Scientist: This site on competence protein ComK mixes methionines and tyrosines with charged side chains and exposed backbone. How does a binder cover the greasy parts while satisfying the polar ones?

The target is: MSMTHIFMIMGNENGCEIIYTQNHEVKIMKSKCRVNKMVYQMAHAYYRPVLPTLKLIKKIHGYSQKVPVLIEYDRLLLFPTISMKDPSCCWINYYCVADIKGNKEKTTIFFGEYSIVQKKYTQCWSCVLPIDKRVIRKQLQRCHEIHSQFRKDRIIELVEKEIHSKINV

The starting 78-residue minibinder is: MRRVPVEFDFEGMSRERIQRQLTTFAQLLGRDDLQFEFLDPRSGRAYRYDPRTGEARLLSPGSEEELPGVVNVLVPDD

Folding the sequences together gives this model.
Amino acid sequence: MSMTHIFMIMGNENGCEIIYTQNHEVKIMKSKCRVNKMVYQMAHAYYRPVLPTLKLIKKIHGYSQKVPVLIEYDRLLLFPTISMKDPSCCWINYYCVADIKGNKEKTTIFFGEYSIVQKKYTQCWSCVLPIDKRVIRKQLQRCHEIHSQFRKDRIIELVEKEIHSKINV
Amino acid sequence: MRRVPVEFDFEGMSRERIQRQLTTFAQLLGRDDLQFEFLDPRSGRAYRYDPRTGEARLLSPGSEEELPGVVNVLVPDD
């Protein structure tokens, strides 16, 4: 019963690499797809008819640059580390960030899986990015705001609309 | 079914390895209802793969012309 989690999607000159866990082991899946296209294709595959992710997040939260993309509540909320148009951008899964440490020039991001039993992260892997820690902290804050707002809306709207309003439409 | 094109790097891979990667991709998305259309780089033939059954079936001749360099992720309609 191992769960799989995406830690991050790292862009490079040859496309992107998805860094993930499977059976508590960290693995890499490579794609020739540019990293921003991969994120949006994954979002479209998950949310096509129900949740227009990027437009909604911009409208609700007023973000204009480096906008996080919510793909699956409680599992996959990706934020970009630099411009989304940069092919070397890394997209980090908010739900798998256990801790960050760093300074103005670099940030170590500690990834883990959240244990419901222990109510804490079990750290599995870390990486160092040449990104100001304040940038990463700001993006984590944005993701927290998105998570909190979506939780409220989802509980009220999906319970009522998925059960009742689809029947009435 | 919706077709969502995604590019993967399958060069040098066996069809069985490709199918394992696609199964993992579906798991990463948290979806157990996805299917895939892909071009097997070794045979040059196109397949439709269903991770739930583990089976890949050959697509009709000529289907390869619609798959160069991409995997179509087949997402069920609502």

Colleague: We can follow that through substitutions in the binder. Every structure and outcome here is computed, not measured.

Scientist: The binder's helical Phe25 rests on target Met29, Met38 and Met42. Is the F25K variant predicted to be a poorer binder than the start?

Colleague: Yes, far poorer, with no reliable binding arrangement. A charged lysine probably suits this methionine patch badly.

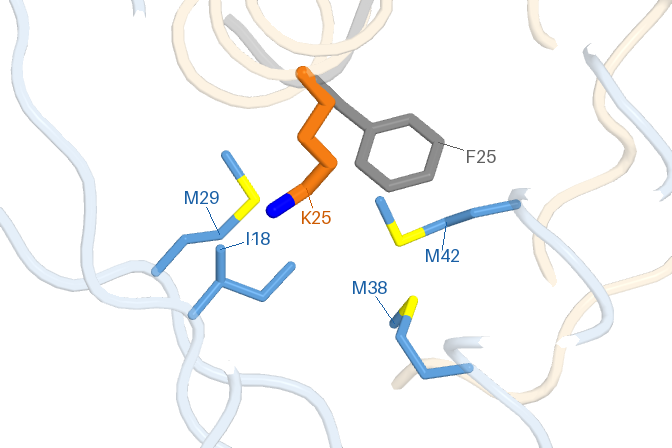
F25K overlaid on the earlier pose near Met29, Met38 and Met42, with the old side chain gray, the new one orange and target residues blue. Each close-up shows one of several predicted models, with close polar atoms joined by dashes; the text goes by what most predictions agree on, which may be fewer bonds.

Scientist: Binder Arg2 hydrogen-bonds to the target's His44 backbone and lies against like-charged Arg48, while binder Asp9 touches target Lys32. Summarise the predicted consequence of R2I+D9Q.

Colleague: Essentially unaltered binding, so the start stays. Ile2 has no lasting contact, and Gln9 still touches target Lys32. Neither original charge seems essential.

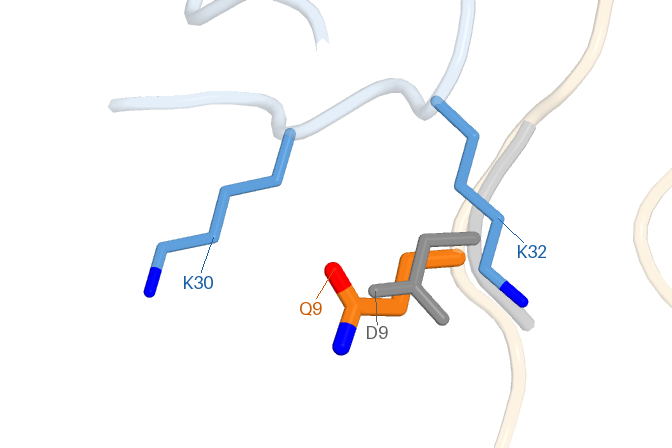
D9Q beside target Lys30 and Lys32.

Scientist: R2E+F25L changes that same arginine and the phenylalanine on the methionines. Is the target expected to be bound less tightly?

Colleague: Yes, much less tightly, and the pose becomes uncertain. Leucine may fill the patch less well than a ring, but the charge reversal could also be responsible.

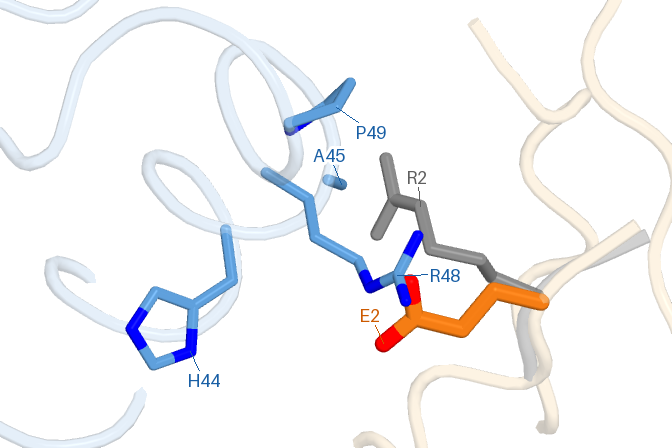
R2E overlaid on the earlier pose near target His44 and Arg48.

Scientist: Binder Gln21 grazes target Met29 and Lys30. Binder Thr24 touches target Tyr20 and Met29 and hydrogen-bonds to Gln22. Explain what Q21E+T24G does in the model.

Colleague: It impairs predicted binding, leaving no dependable pose. Glycine removes the threonine's side chain and may loosen the helix, though Glu21 could contribute.

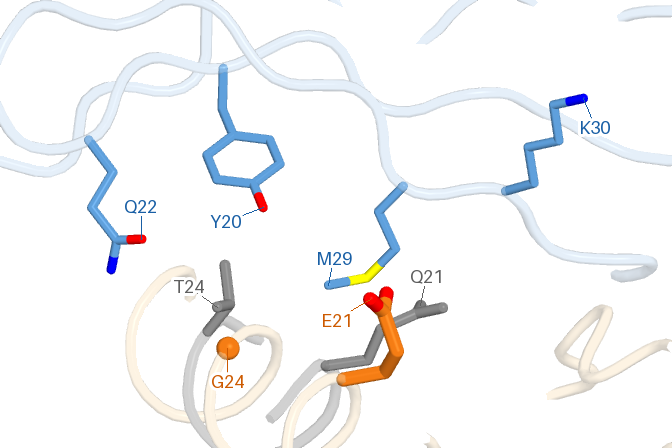
Q21E+T24G near target Tyr20, Gln22, Met29 and Lys30.

Scientist: Binder Phe8 touches target Met29, and binder Arg31 bonds to the target's Ala45 backbone and leans on Tyr46. Is F8Y+R31F predicted to be a poorer binder?

Colleague: Yes, far poorer, without a credible pose. Burying a hydroxyl or losing a hydrogen-bond donor might each explain it.

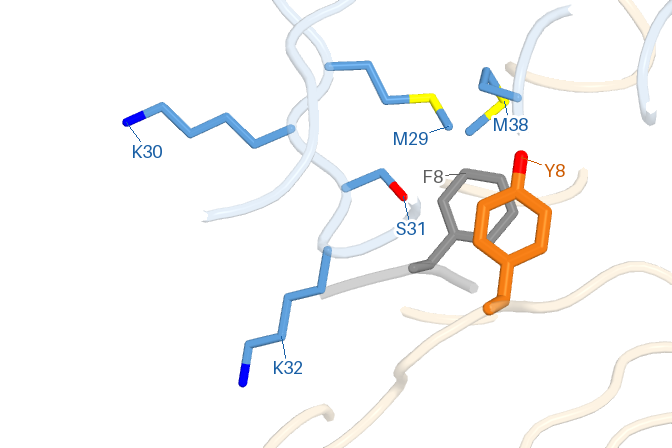
F8Y near target Met29 and Met38.

Scientist: L29A+R31N changes that arginine again, along with binder Leu29, which touches target Met42. What is the predicted consequence?

Colleague: Enhanced binding, making this the best design so far. Ala29 bonds through its backbone to target Arg75, while Asn31 keeps the bond to target Ala45 and touches Tyr47. Binder Pro5 and Glu7 gain backbone hydrogen bonds to target Gln41 and Lys32, respectively. Smaller side chains may let the binder settle closer.

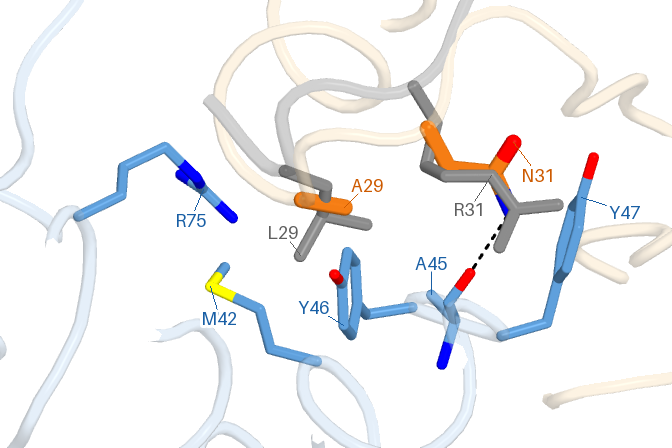
L29A+R31N near target Met42, Ala45, Tyr47 and Arg75.

Scientist: N31I replaces that new asparagine at target Ala45 and Tyr47. Should we expect the target to be bound less tightly?

Colleague: Yes, far less tightly, with no trustworthy pose predicted. Arginine and asparagine can donate a side-chain hydrogen bond to backbone, whereas isoleucine and phenylalanine cannot, which probably matters here.

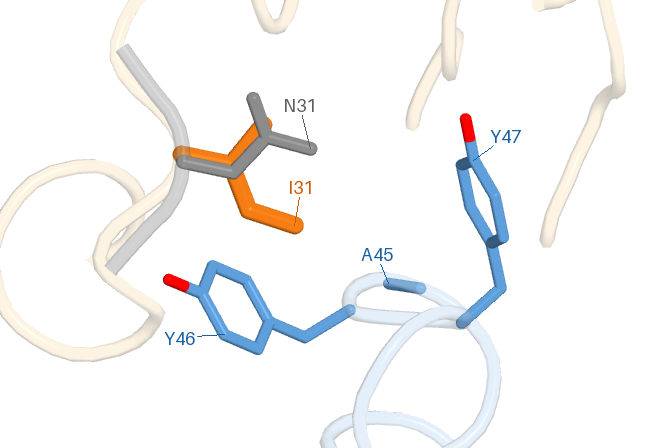
N31I beside target Ala45, Tyr46 and Tyr47.

Scientist: Binder Gln19 has no stable target contact, and binder Asp78 only brushes target Tyr47. What does Q19E+D78E do to predicted binding?

Colleague: It enhances it, and both substitutions carry forward. Neither glutamate holds a steady contact. Binder Phe25 picks up packing against target Met38, but the contacts offer no clear explanation.

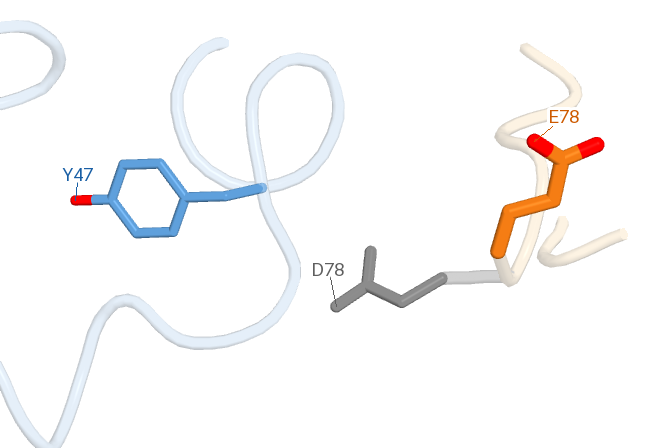
D78E near target Tyr47.

Scientist: Binder Pro5 bonds through its backbone to target Gln41, and binder Thr24 still meets target Tyr20, Gln22 and Met29. Is P5K+T24I modelled as a poorer binder than the best design so far?

Colleague: Yes, poorer. Lys5 keeps the backbone bond and Ile24 keeps the packing, but the hydrogen bond to target Gln22 disappears, despite new bonds elsewhere to Tyr46 and Tyr47. Like the glycine trial, this suggests the hydroxyl matters, although neither trial isolates it.

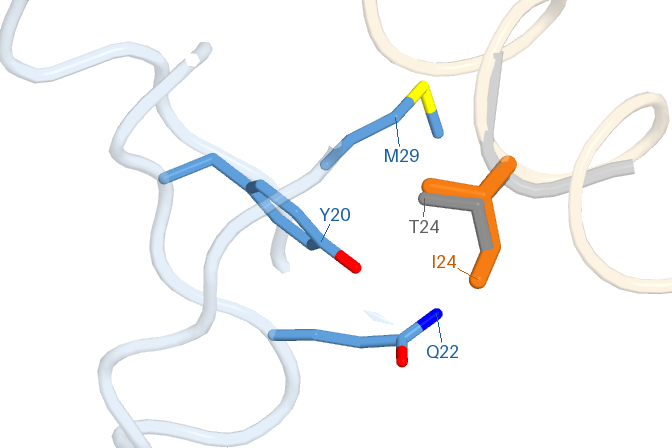
T24I beside target Tyr20, Gln22 and Met29.

Scientist: Binder Glu7 makes backbone bonds to target Ser31 and Lys32 and touches Cys33, while binder Phe8 sits on target Met29. Summarise the prediction for E7K+F8Y.

Colleague: Greatly reduced binding, with no convincing pose. Lys7 may be repelled by the target's nearby lysines. Tyr8 is also suspect, since both variants carrying it fare badly.

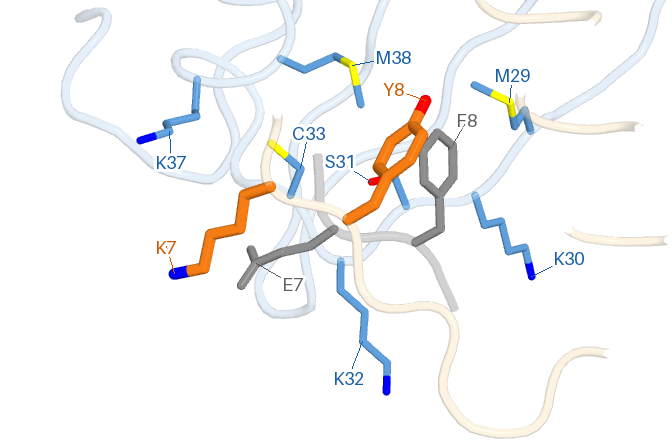
E7K+F8Y near target Met29, Lys32, Cys33 and Lys37.

Scientist: F8K+V70R changes the same phenylalanine and binder Val70, which has no persistent target contact. Will modelled binding be less tight?

Colleague: Yes, much less tight, and no pose is dependable. Lysine probably makes a poor partner for target Met29, while Arg70 might disturb the binder's own fold.

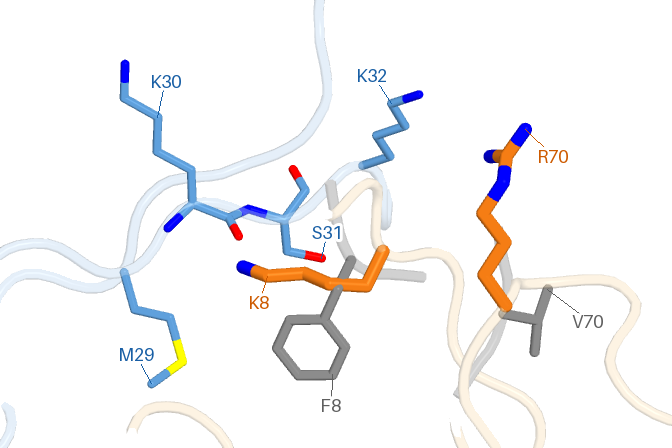
F8K+V70R overlaid on the earlier pose near target Met29 and Lys32.

Scientist: Binder Ala29 bonds through its backbone to target Arg75. Explain what restoring leucine with A29L does to predicted binding.

Colleague: It impairs it severely. Leu29 regains target Met42 but loses that backbone bond. Binder Leu28 also leaves target Met29, and binder Leu34 leaves target Ala45. This substitution comes alone, so alanine itself matters, probably because extra bulk displaces its neighbours.

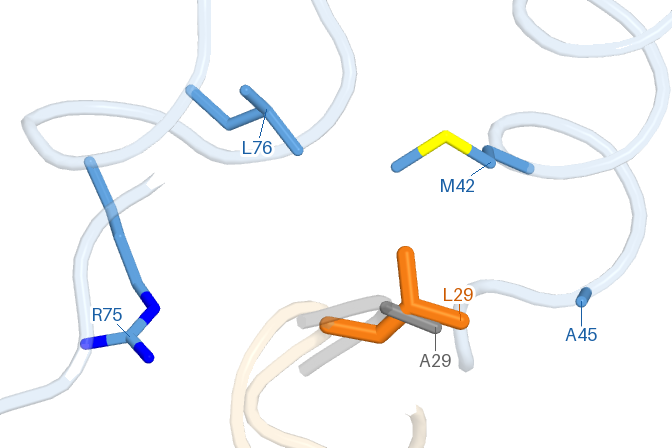
A29L near target Met42, Ala45 and Arg75.

Scientist: Binder Val4 touches target Gln41 and His44, and binder Leu34 touches target Ala45. Is V4A+L34P expected to be a poorer binder?

Colleague: Yes, far poorer, with its placement uncertain. Alanine offers less packing surface and proline may distort the loop, so either could be the cause.

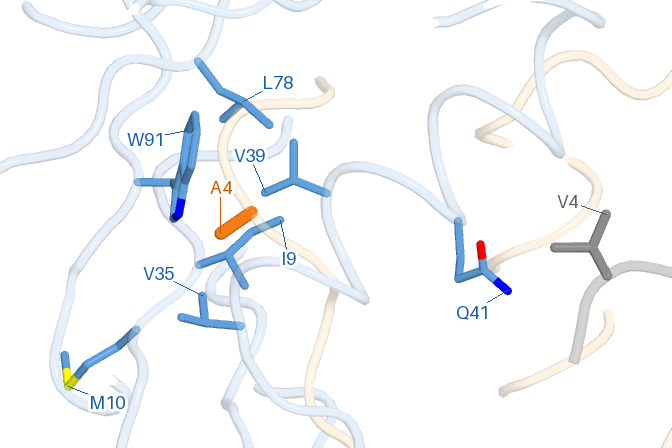
V4A overlaid on the earlier pose, with target Val35, Val39 and Gln41 among the residues drawn.

Scientist: Binder Arg3 makes no regular target contact, while binder Gln27 touches target Thr4 and hydrogen-bonds to Gln22. What is the predicted consequence of R3L+Q27H?

Colleague: Sharply reduced binding, without a reliable pose. Histidine may not reproduce the flexible amide's hydrogen bond, though an indirect effect of Leu3 is possible.

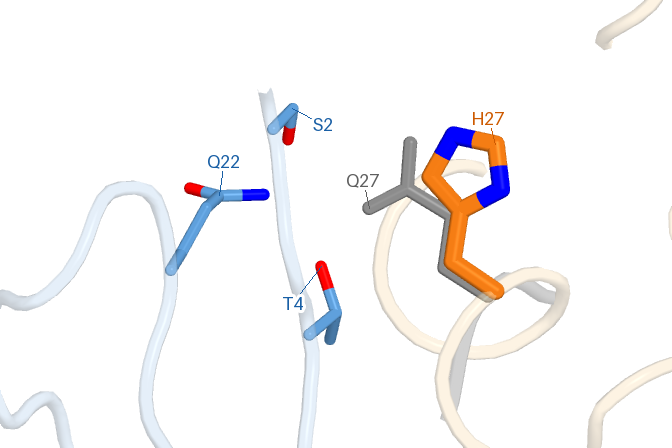
Q27H near target Ser2, Thr4 and Gln22.

Scientist: V4L changes only the binder valine against target Gln41 and His44. Is the target predicted to be bound less tightly?

Colleague: No, more tightly, and this becomes the best design so far. Leu4 lies against target His44 and Ala45, and binder Val75 and Pro76 now engage target Tyr47, by packing and a backbone hydrogen bond respectively. The longer side chain probably fits the target's helix better.

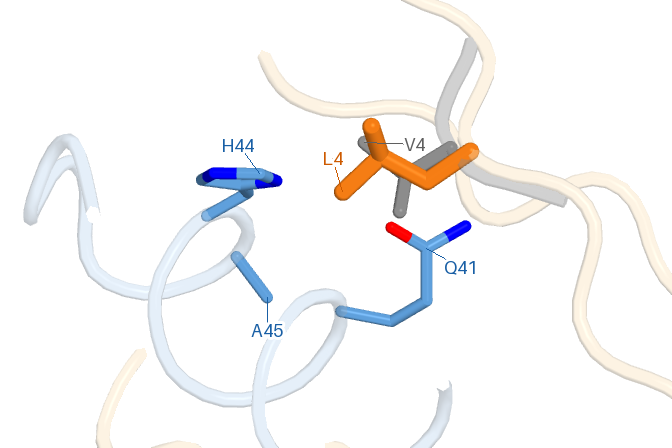
V4L beside target Gln41, His44 and Ala45.

Scientist: Binder Ala29 retains its backbone bond to target Arg75, and binder Glu78 now skims target Tyr47. Explain the modelled effect of A29D+E78D.

Colleague: It greatly impairs predicted binding. Asp29 keeps the bond and touches target Ala45, and Asp78 still skims target Tyr47. However, binder Glu7 loses its contact with target Cys33 and a salt bridge to Lys37, and binder Gln27 leaves target Thr4. Aspartate, like leucine, may crowd position 29, though Asp78 could share the blame.

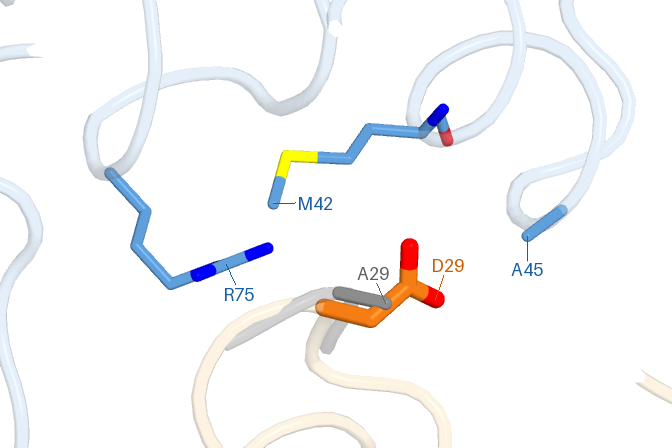
A29D near target Met42, Ala45 and Arg75.

Scientist: E7V+F25I changes the binder glutamate paired with target Lys37 and the phenylalanine on the three methionines. Is it predicted to be a poorer binder?

Colleague: Yes, far poorer, with no credible pose. Valine cannot form the salt bridge, and isoleucine probably covers the methionines less fully. Their separate effects are unknown.

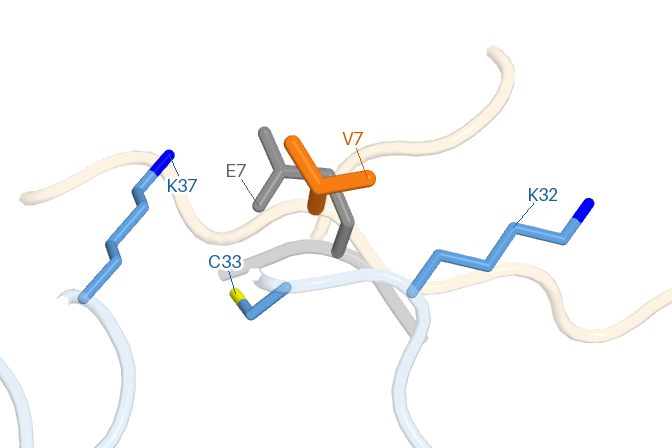
E7V overlaid on the earlier pose near target Lys32, Cys33 and Lys37.

Scientist: Which design comes out best overall?

Colleague: The one carrying V4L+Q19E+L29A+R31N+D78E. It has a confidently modelled interface and is predicted to bind far better than the start.

Its sequence is: MRRLPVEFDFEGMSRERIERQLTTFAQLAGNDDLQFEFLDPRSGRAYRYDPRTGEARLLSPGSEEELPGVVNVLVPDE

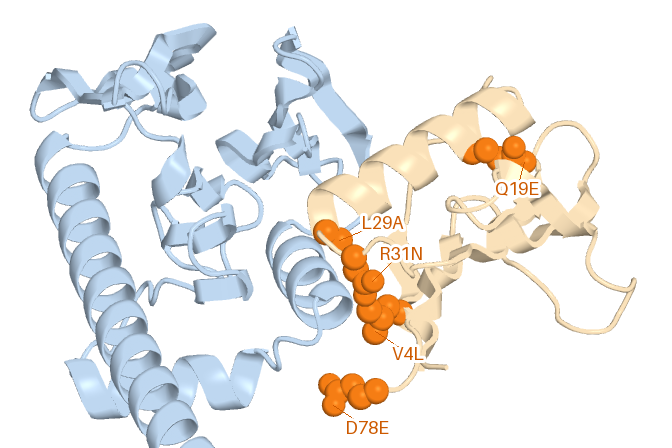
The final complex, with the target pale blue, the binder pale orange and side chains that differ from the start as orange spheres.

Scientist: So what does this target want from a binder?

Colleague: The predictions favor a hydrophobic centre, with binder Phe8, Phe25 and Leu28 on the target's methionines and Leu4 against its His44 and Ala45. Around that, they favor polar partners: binder Thr24 and Gln27 for target Gln22, binder Glu7 for target Lys37, and a donor such as binder Asn31 for the target's Ala45 backbone. Binder position 29 does best as a small alanine, with its backbone meeting target Arg75.

They argue against charge on the methionine patch, bulk at binder position 29 and nonpolar side chains at 31. The evidence is firmest for binder positions 4, 25, 29 and 31, each changed alone, while the other preferences rest on paired substitutions or modelled contacts.